# Designing a nanobody against Mucilaginibacter cytochrome b5

A tryptophan in a surface loop is the landmark of this site on cytochrome b5 from Mucilaginibacter. Around it lie other aromatic and aliphatic side chains, along with several charged ones. The binder is a 124-residue nanobody (VHH).

Target sequence: MTLPVYTRSQLALRNGQDKPQIWVAYRGNIYDVGKSRLWRDGKHYEHWAGQDLTEELADAPHADDVFKRFDIVGILG

Starting nanobody: QVQLQESGGGLVQAGGSLRLSCATSTHIRSFAEVAWFRQAPGKEREFVAVLYVTFSETDYANSVKNRFTISRDNAKNTVYLQMNSLKPEDTAVYYCAATKAFAVDLSESQFDNWGQGTQVTVSS

The two are predicted to dock like this:
Amino acid sequence: MTLPVYTRSQLALRNGQDKPQIWVAYRGNIYDVGKSRLWRDGKHYEHWAGQDLTEELADAPHADDVFKRFDIVGILG
Amino acid sequence: QVQLQESGGGLVQAGGSLRLSCATSTHIRSFAEVAWFRQAPGKEREFVAVLYVTFSETDYANSVKNRFTISRDNAKNTVYLQMNSLKPEDTAVYYCAATKAFAVDLSESQFDNWGQGTQVTVSS
């Protein structure tokens, strides 16, 4: 089973407003963060939904499991 | 092993201010989230404030909004809770907590590193 590949434009639509899903990408994986209170309830965080956060998270590198509580739904192409 | 140590608690009159400190044994940037919780006698531990480290963003329980401010000093590996306009209802043991993975919600189960707590007592 291979995960679907999405473009950055397709990812960007999953921001909870254009489409109901809230996805973010990190290090090539796309994570469903829709159950997260941070992304669902935080008005200040809306502009990060549907985005590749690899560079945003590079300044404070975490283990590869920083999104371990969330499901991978695709690969960023 | 990550270690968290709270300090700065004490007795203060209603309307007063107090600043709590949470010293960490690692760089603040190694965490995804650092939060303050509190537990009043006979009550469950409740969320107070969270710092989303990478985004430099904060959020607060409604009961403390506009009175409390969470902040950090990366050079000192320390997170602060500035508490203003204190009320007797704010009397509790205050705990610092941290996690290296983004939390789903603001429940205590999302945080895997905890301090021992510092007592804050607000007299009327």

Numbering is sequential along each chain and follows no antibody scheme. The structures and outcomes here all reflect how a prediction model sees the interface, and none is an experimental measurement.

At the start, the nanobody reaches the target through CDR2 and CDR3, with its F55 and F102 both against that tryptophan, W39. Each mutant is made from the working design, the best one so far, and compared with it. Mutations are always in the nanobody.

## T54L and T99V

T54 in CDR2 rests on target L57, and T99 in CDR3 hydrogen-bonds to target R69. With both replaced, the mutant scores level with the starting design, which is kept.

The leucine also reaches target A60, but valine has no hydroxyl and only grazes R69. The backbone hydrogen bonds from nanobody A101 and F102 to R69 disappear too. Added packing may offset the lost polar contacts.

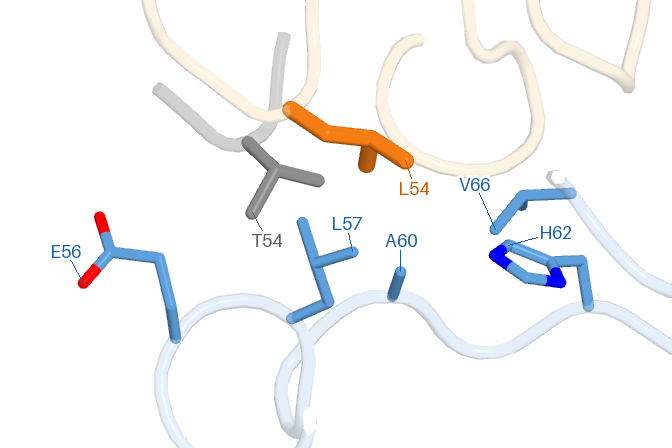
T54L near target E56, L57, A60, H62 and V66, with the old side chain gray, the new one orange and target residues blue. Dashes in these pictures mark polar contacts in a single prediction; the text goes by what most predictions agree on, which may be fewer bonds.

## F31L

F31 in CDR1 has no lasting contact with the target. The predicted effect of leucine here is neutral, and F31 stays. The new side chain makes no steady contact either, which probably explains the tolerance.

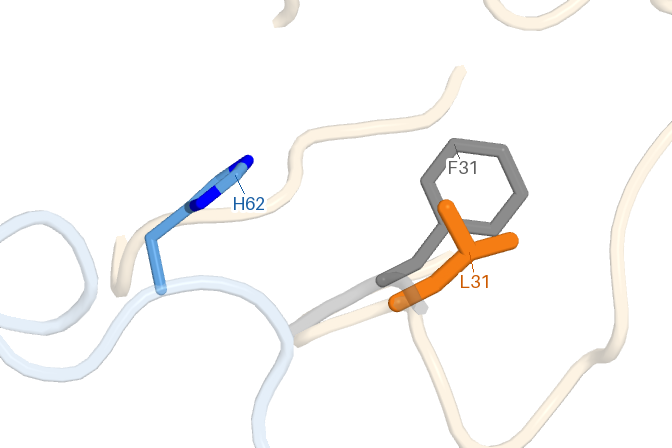
F31L with target H62.

## F55T

The ring of F55 in CDR2 lies against target W39 and W48. Threonine is strongly disfavored by the calculation and is not kept.

The model no longer places the nanobody with confidence. A small polar side chain presumably cannot replace the broad surface that a phenyl ring offers to the tryptophans.

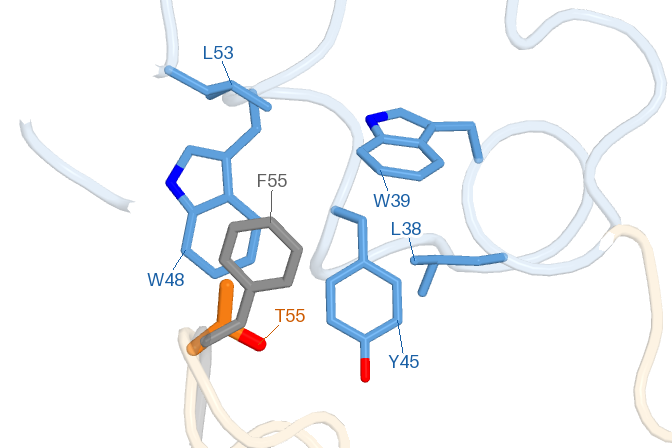
F55T, overlaid on the earlier pose, among target L38, W39, Y45, W48 and L53.

## S30N and K100Y

S30 in CDR1 only brushes target H62, while K100 in CDR3 brushes H62 and V66. The double mutant is predicted to bind more tightly and becomes the working design.

N30 now meets target P61, and Y100 lies against P61 and H62. Nanobody D59 also gains a salt bridge to target R37, and F102 reaches target L38. Aromatic rings pair well with proline and histidine, so tyrosine is a plausible contributor, though this mutant cannot separate the two mutations.

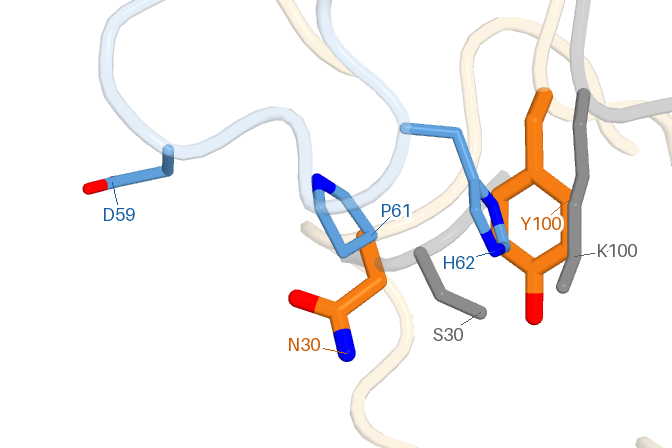
S30N and K100Y beside target D59, P61 and H62.

## F102R

F102 in CDR3 sits among target L38, W39, L57, V66 and F67, and its backbone hydrogen-bonds to V66 and R69. With arginine, the mutant scores far below the working design and is dropped.

No reliable pose emerges. The likely cause is that a charged group is costly to bury in a hydrophobic pocket that the ring fills well.

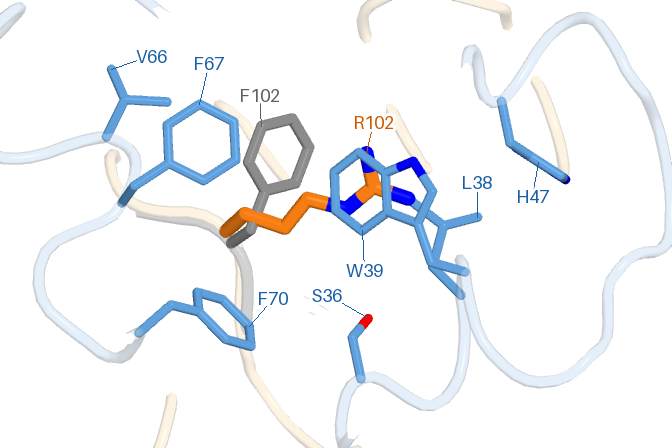
F102R, superimposed on the earlier pose, with target S36, L38, W39, H47, V66, F67 and F70.

## T58W and Q110R

T58 in CDR2 has only a glancing contact with target K43, and Q110 in CDR3 has a backbone hydrogen bond with target R69. The predicted effect of the pair is strongly negative, so neither is kept.

The placement of the nanobody becomes uncertain, leaving no contacts to interpret. Tryptophan may be too bulky, or the new arginine may repel R69.

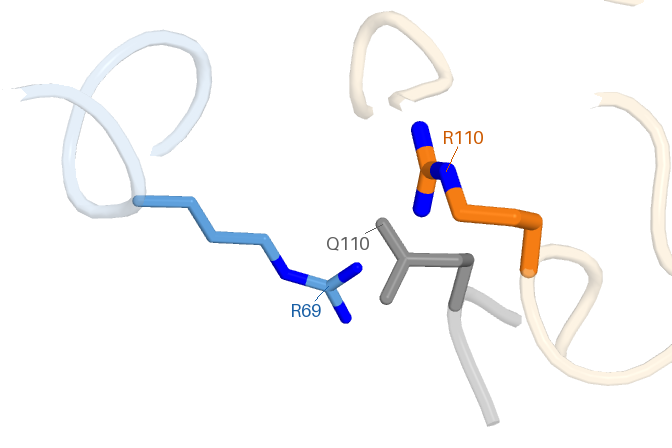
Q110R next to target R69.

## Y100R and A103L

Y100 covers target P61 and H62, while A103, also in CDR3, lightly touches target S36, R69 and F70. This mutant is inferior by the score and is set aside.

L103 gains packing on target L38 and a backbone hydrogen bond to S36, and nanobody E33, Y52 and F55 pick up target Y45. However, R100 only skims H62 and V66, N30 leaves P61, and the salt bridge from nanobody D59 to R37 opens. These losses seem to outweigh the gains.

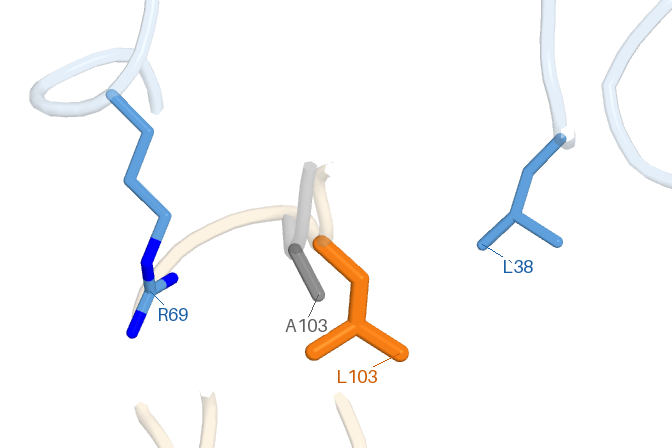
A103L with target L38 and R69.

## Y100E

Here only Y100 changes, its ring on target P61 and H62 giving way to glutamate. The mutant is predicted to bind more weakly, and tyrosine stays.

E100 makes just passing contact with target P61, H62 and V66. Lysine and arginine also fail to settle here, suggesting that the patch prefers a broad ring to a flexible side chain of either charge.

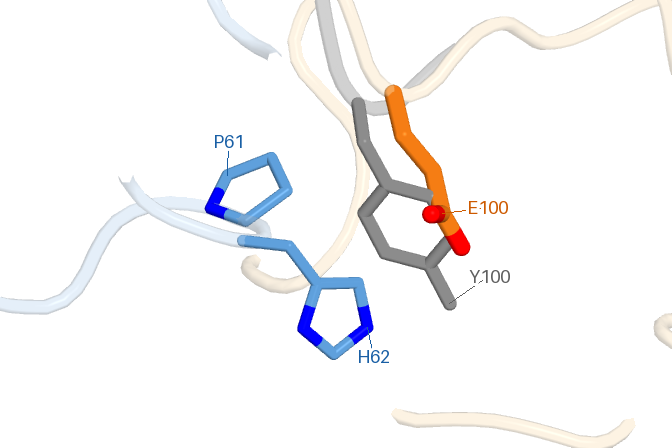
Y100E beside target P61 and H62.

## T54V and L106D

In the working design, T54 touches target E56 and L57, and L106 in CDR3 leans on target R37. The calculation disfavors the pair, and it is discarded.

V54 keeps only L57. D106 forms a salt bridge with R37, but nearby nanobody V104 loses its backbone hydrogen bond to R37 and its packing on target K35. The charge pair may come at the expense of the loop's fit, although T54V could also be responsible.

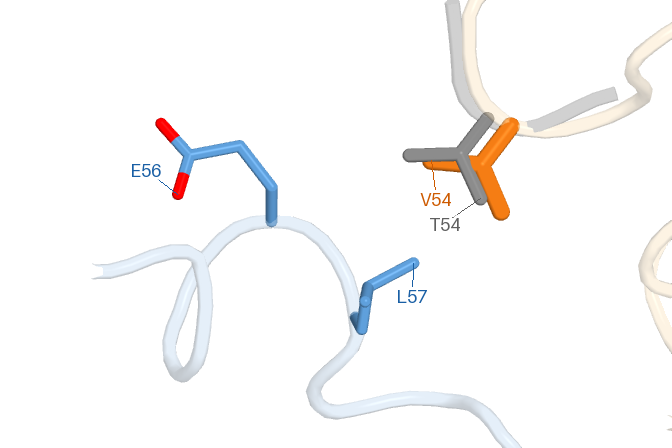
T54V near target E56 and L57.

## Y100H

Histidine puts a smaller ring where Y100 spans target P61 and H62. It scores below the working design and is not adopted.

H100 still lies on H62 but no longer on P61. Aromatic character alone appears insufficient: of the residues tried here, only tyrosine covers both partners.

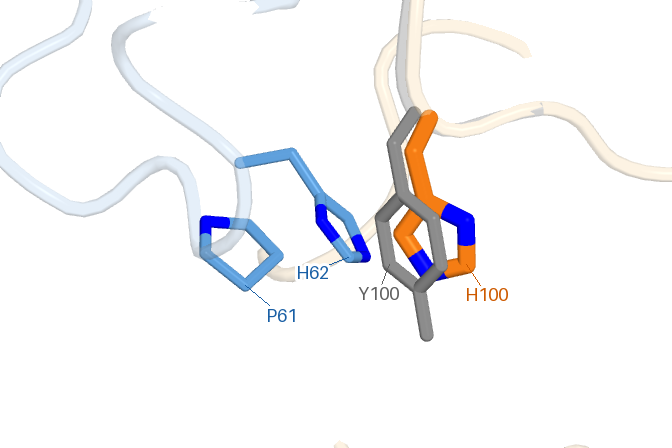
Y100H with target P61 and H62.

## L106P

L106, which lies against target R37, becomes proline. The predicted effect is positive, and this mutant is the new working design.

P106 keeps the R37 contact. Around target R69, nanobody Q110 gains packing, while T99 loses its hydrogen bond and V104 its packing. This exchange does not clearly explain the gain. Proline restricts the backbone and may help hold CDR3 in a suitable shape.

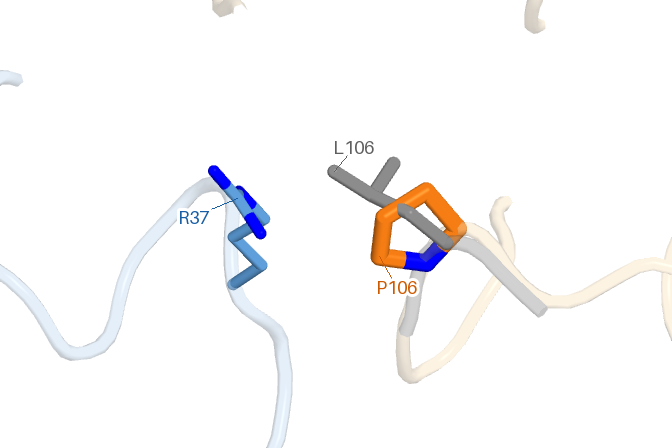
L106P against target R37.

## Y52G and F55N

In CDR2, Y52 rests on target L38, and F55 now contacts target L38, W39, W48 and L53. The double mutant is far inferior by the score, and both aromatics stay.

G52 hardly reaches L38, and N55 retains only W39. Nanobody E33 and V50 gain contact with L38, while Y100 slips off target P61. Since F55T alone causes a large drop, losing the ring at 55 probably accounts for much of this one.

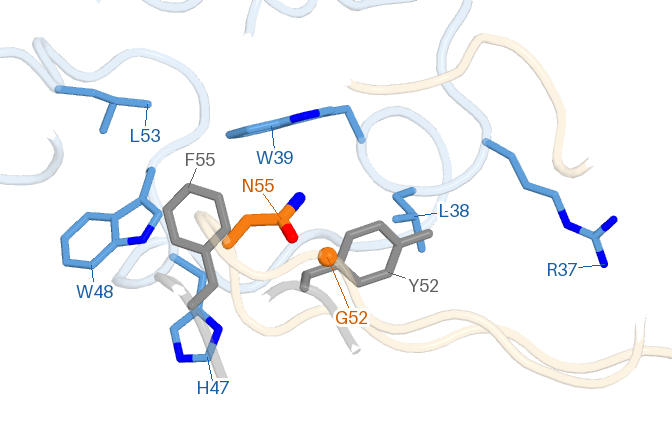
Y52G and F55N among target R37, L38, W39, H47, W48 and L53.

## A101L

A101 in CDR3 fits against target V66 and K68 and has a backbone hydrogen bond with R69. Leucine is disfavored by the calculation, so alanine remains.

L101 keeps those contacts and adds packing on target D65 and R69, but its neighbor Y100 loses P61. The larger side chain may nudge the loop, trading a valuable contact for less useful ones.

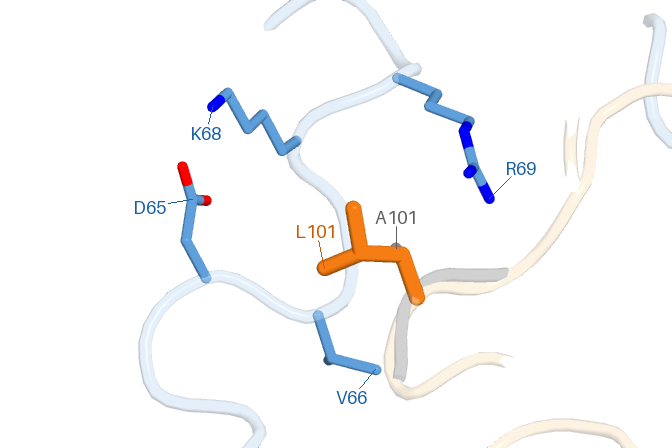
A101L with target D65, V66, K68 and R69.

## D59S

Nanobody D59 in CDR2 forms salt bridges with target R37 and K43. With serine, the mutant is predicted to bind more weakly and is not carried forward.

S59 manages only a hydrogen bond to R37. Nanobody T54 also loses target E56, and nanobody E57 loses target H44. The negative charge probably helps secure CDR2 against this basic edge.

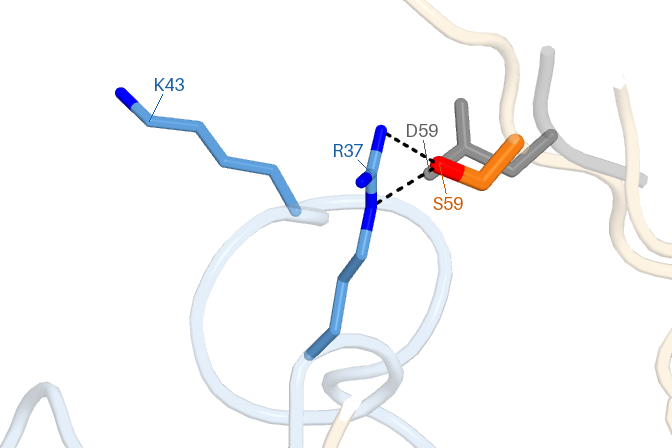
D59S beside target R37 and K43.

## E57T and V104Q

Nanobody E57 in CDR2 lies on target H44. V104 in CDR3 touches target K35 and F70 and shares a backbone hydrogen bond with R37. Changing both gives a mutant that scores below the working design, which stands.

T57 leaves H44 and only grazes target L38. Q104 keeps the valine's contacts and adds a hydrogen bond to the backbone of target R69. Either losing H44 or placing a polar amide against F70 could explain the decline.

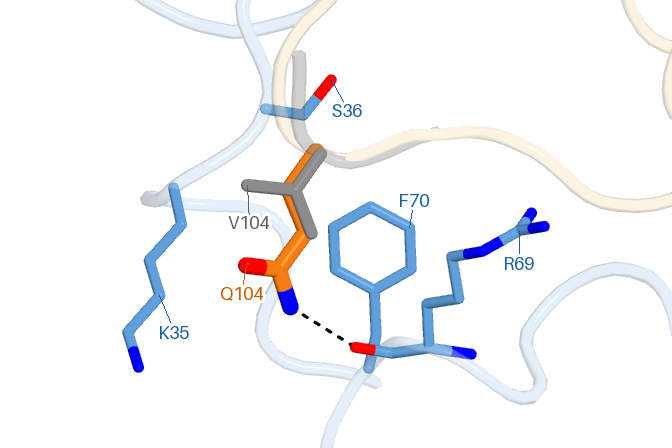
V104Q near target K35, S36, R69 and F70.

## N30D and Y52V

N30 contacts target P61, and Y52 contacts target L38. The calculation shows no real preference between this mutant and the working design, so N30 and Y52 stay.

D30 still touches P61, whereas V52 scarcely meets L38. Nanobody F55 and F102 also lose L38, while nanobody D59 gains it. The ring at 52 looks dispensable, at least alongside N30D.

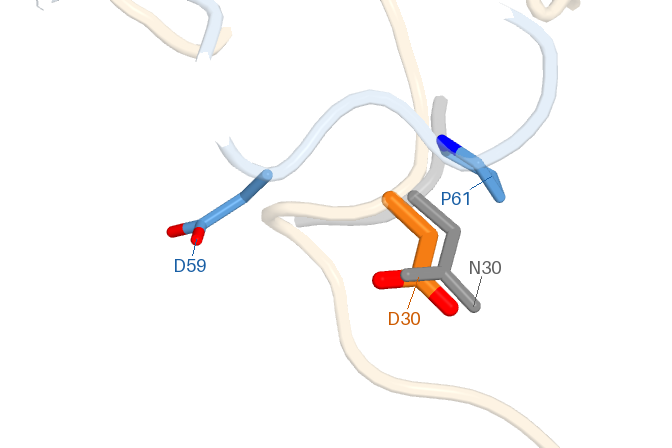
N30D with target D59 and P61.

## A32I and E108P

Neither A32 in CDR1 nor E108 in CDR3 makes steady contact with the target. Together the mutations are superior by the score, and both enter the working design.

I32 reaches target V66 and F102 adds target F70, although A101 loses its backbone hydrogen bond to R69. P108 stays clear of the target. Isoleucine may extend the hydrophobic contact and proline may stiffen CDR3, but neither is tested alone.

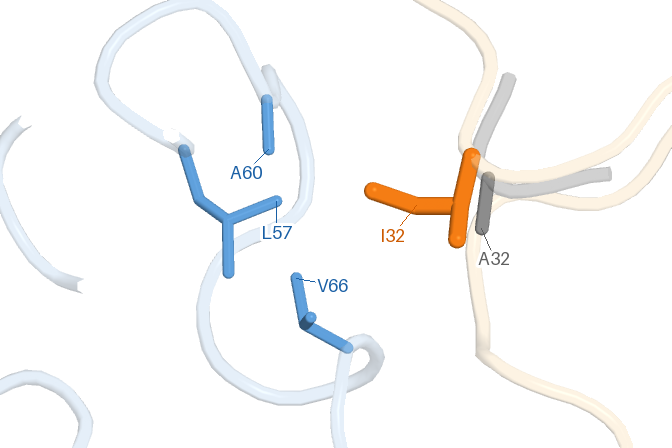
A32I near target L57, A60 and V66.

## The final design

The best design carries S30N, A32I, K100Y, L106P and E108P. It scores far above the starting nanobody, and its interface is predicted with confidence.

Final nanobody: QVQLQESGGGLVQAGGSLRLSCATSTHIRNFIEVAWFRQAPGKEREFVAVLYVTFSETDYANSVKNRFTISRDNAKNTVYLQMNSLKPEDTAVYYCAATYAFAVDPSPSQFDNWGQGTQVTVSS

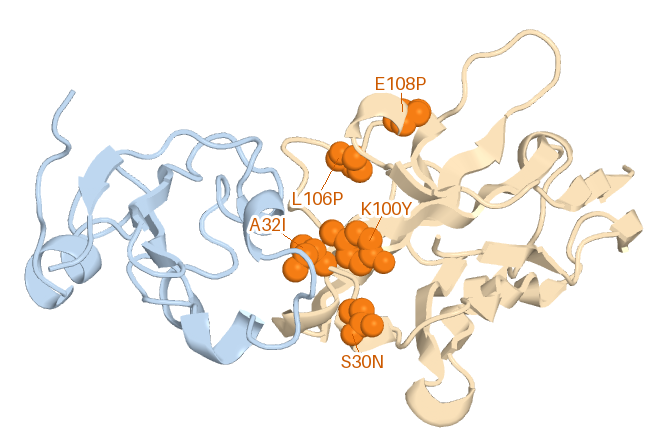
The whole final complex, with the target pale blue, the nanobody pale orange and the side chains that differ from the start as orange spheres.

## What this target wants

The predictions favor an aromatic core. Nanobody F102 fills the pocket formed by target L38, W39, L57, V66, F67 and F70, while F55 covers L38, W39 and W48. The polar or charged replacements tried at these positions all come with large predicted losses.

Around that core, the calculation prefers tyrosine at nanobody position 100 to span target P61 and H62, a small residue at 101, and an acidic one at 59 facing target R37. Proline is favored at 106. Isoleucine at 32 and proline at 108 are supported only as a pair, while positions 31 and 52 appear more forgiving.

The predictions argue against removing the core rings, burying charge in the pocket, or adding contacts at the cost of existing ones. Extra bulk or a new salt bridge is not enough in the mutants where Y100 leaves target P61 or V104 loses its backbone bond to target R37.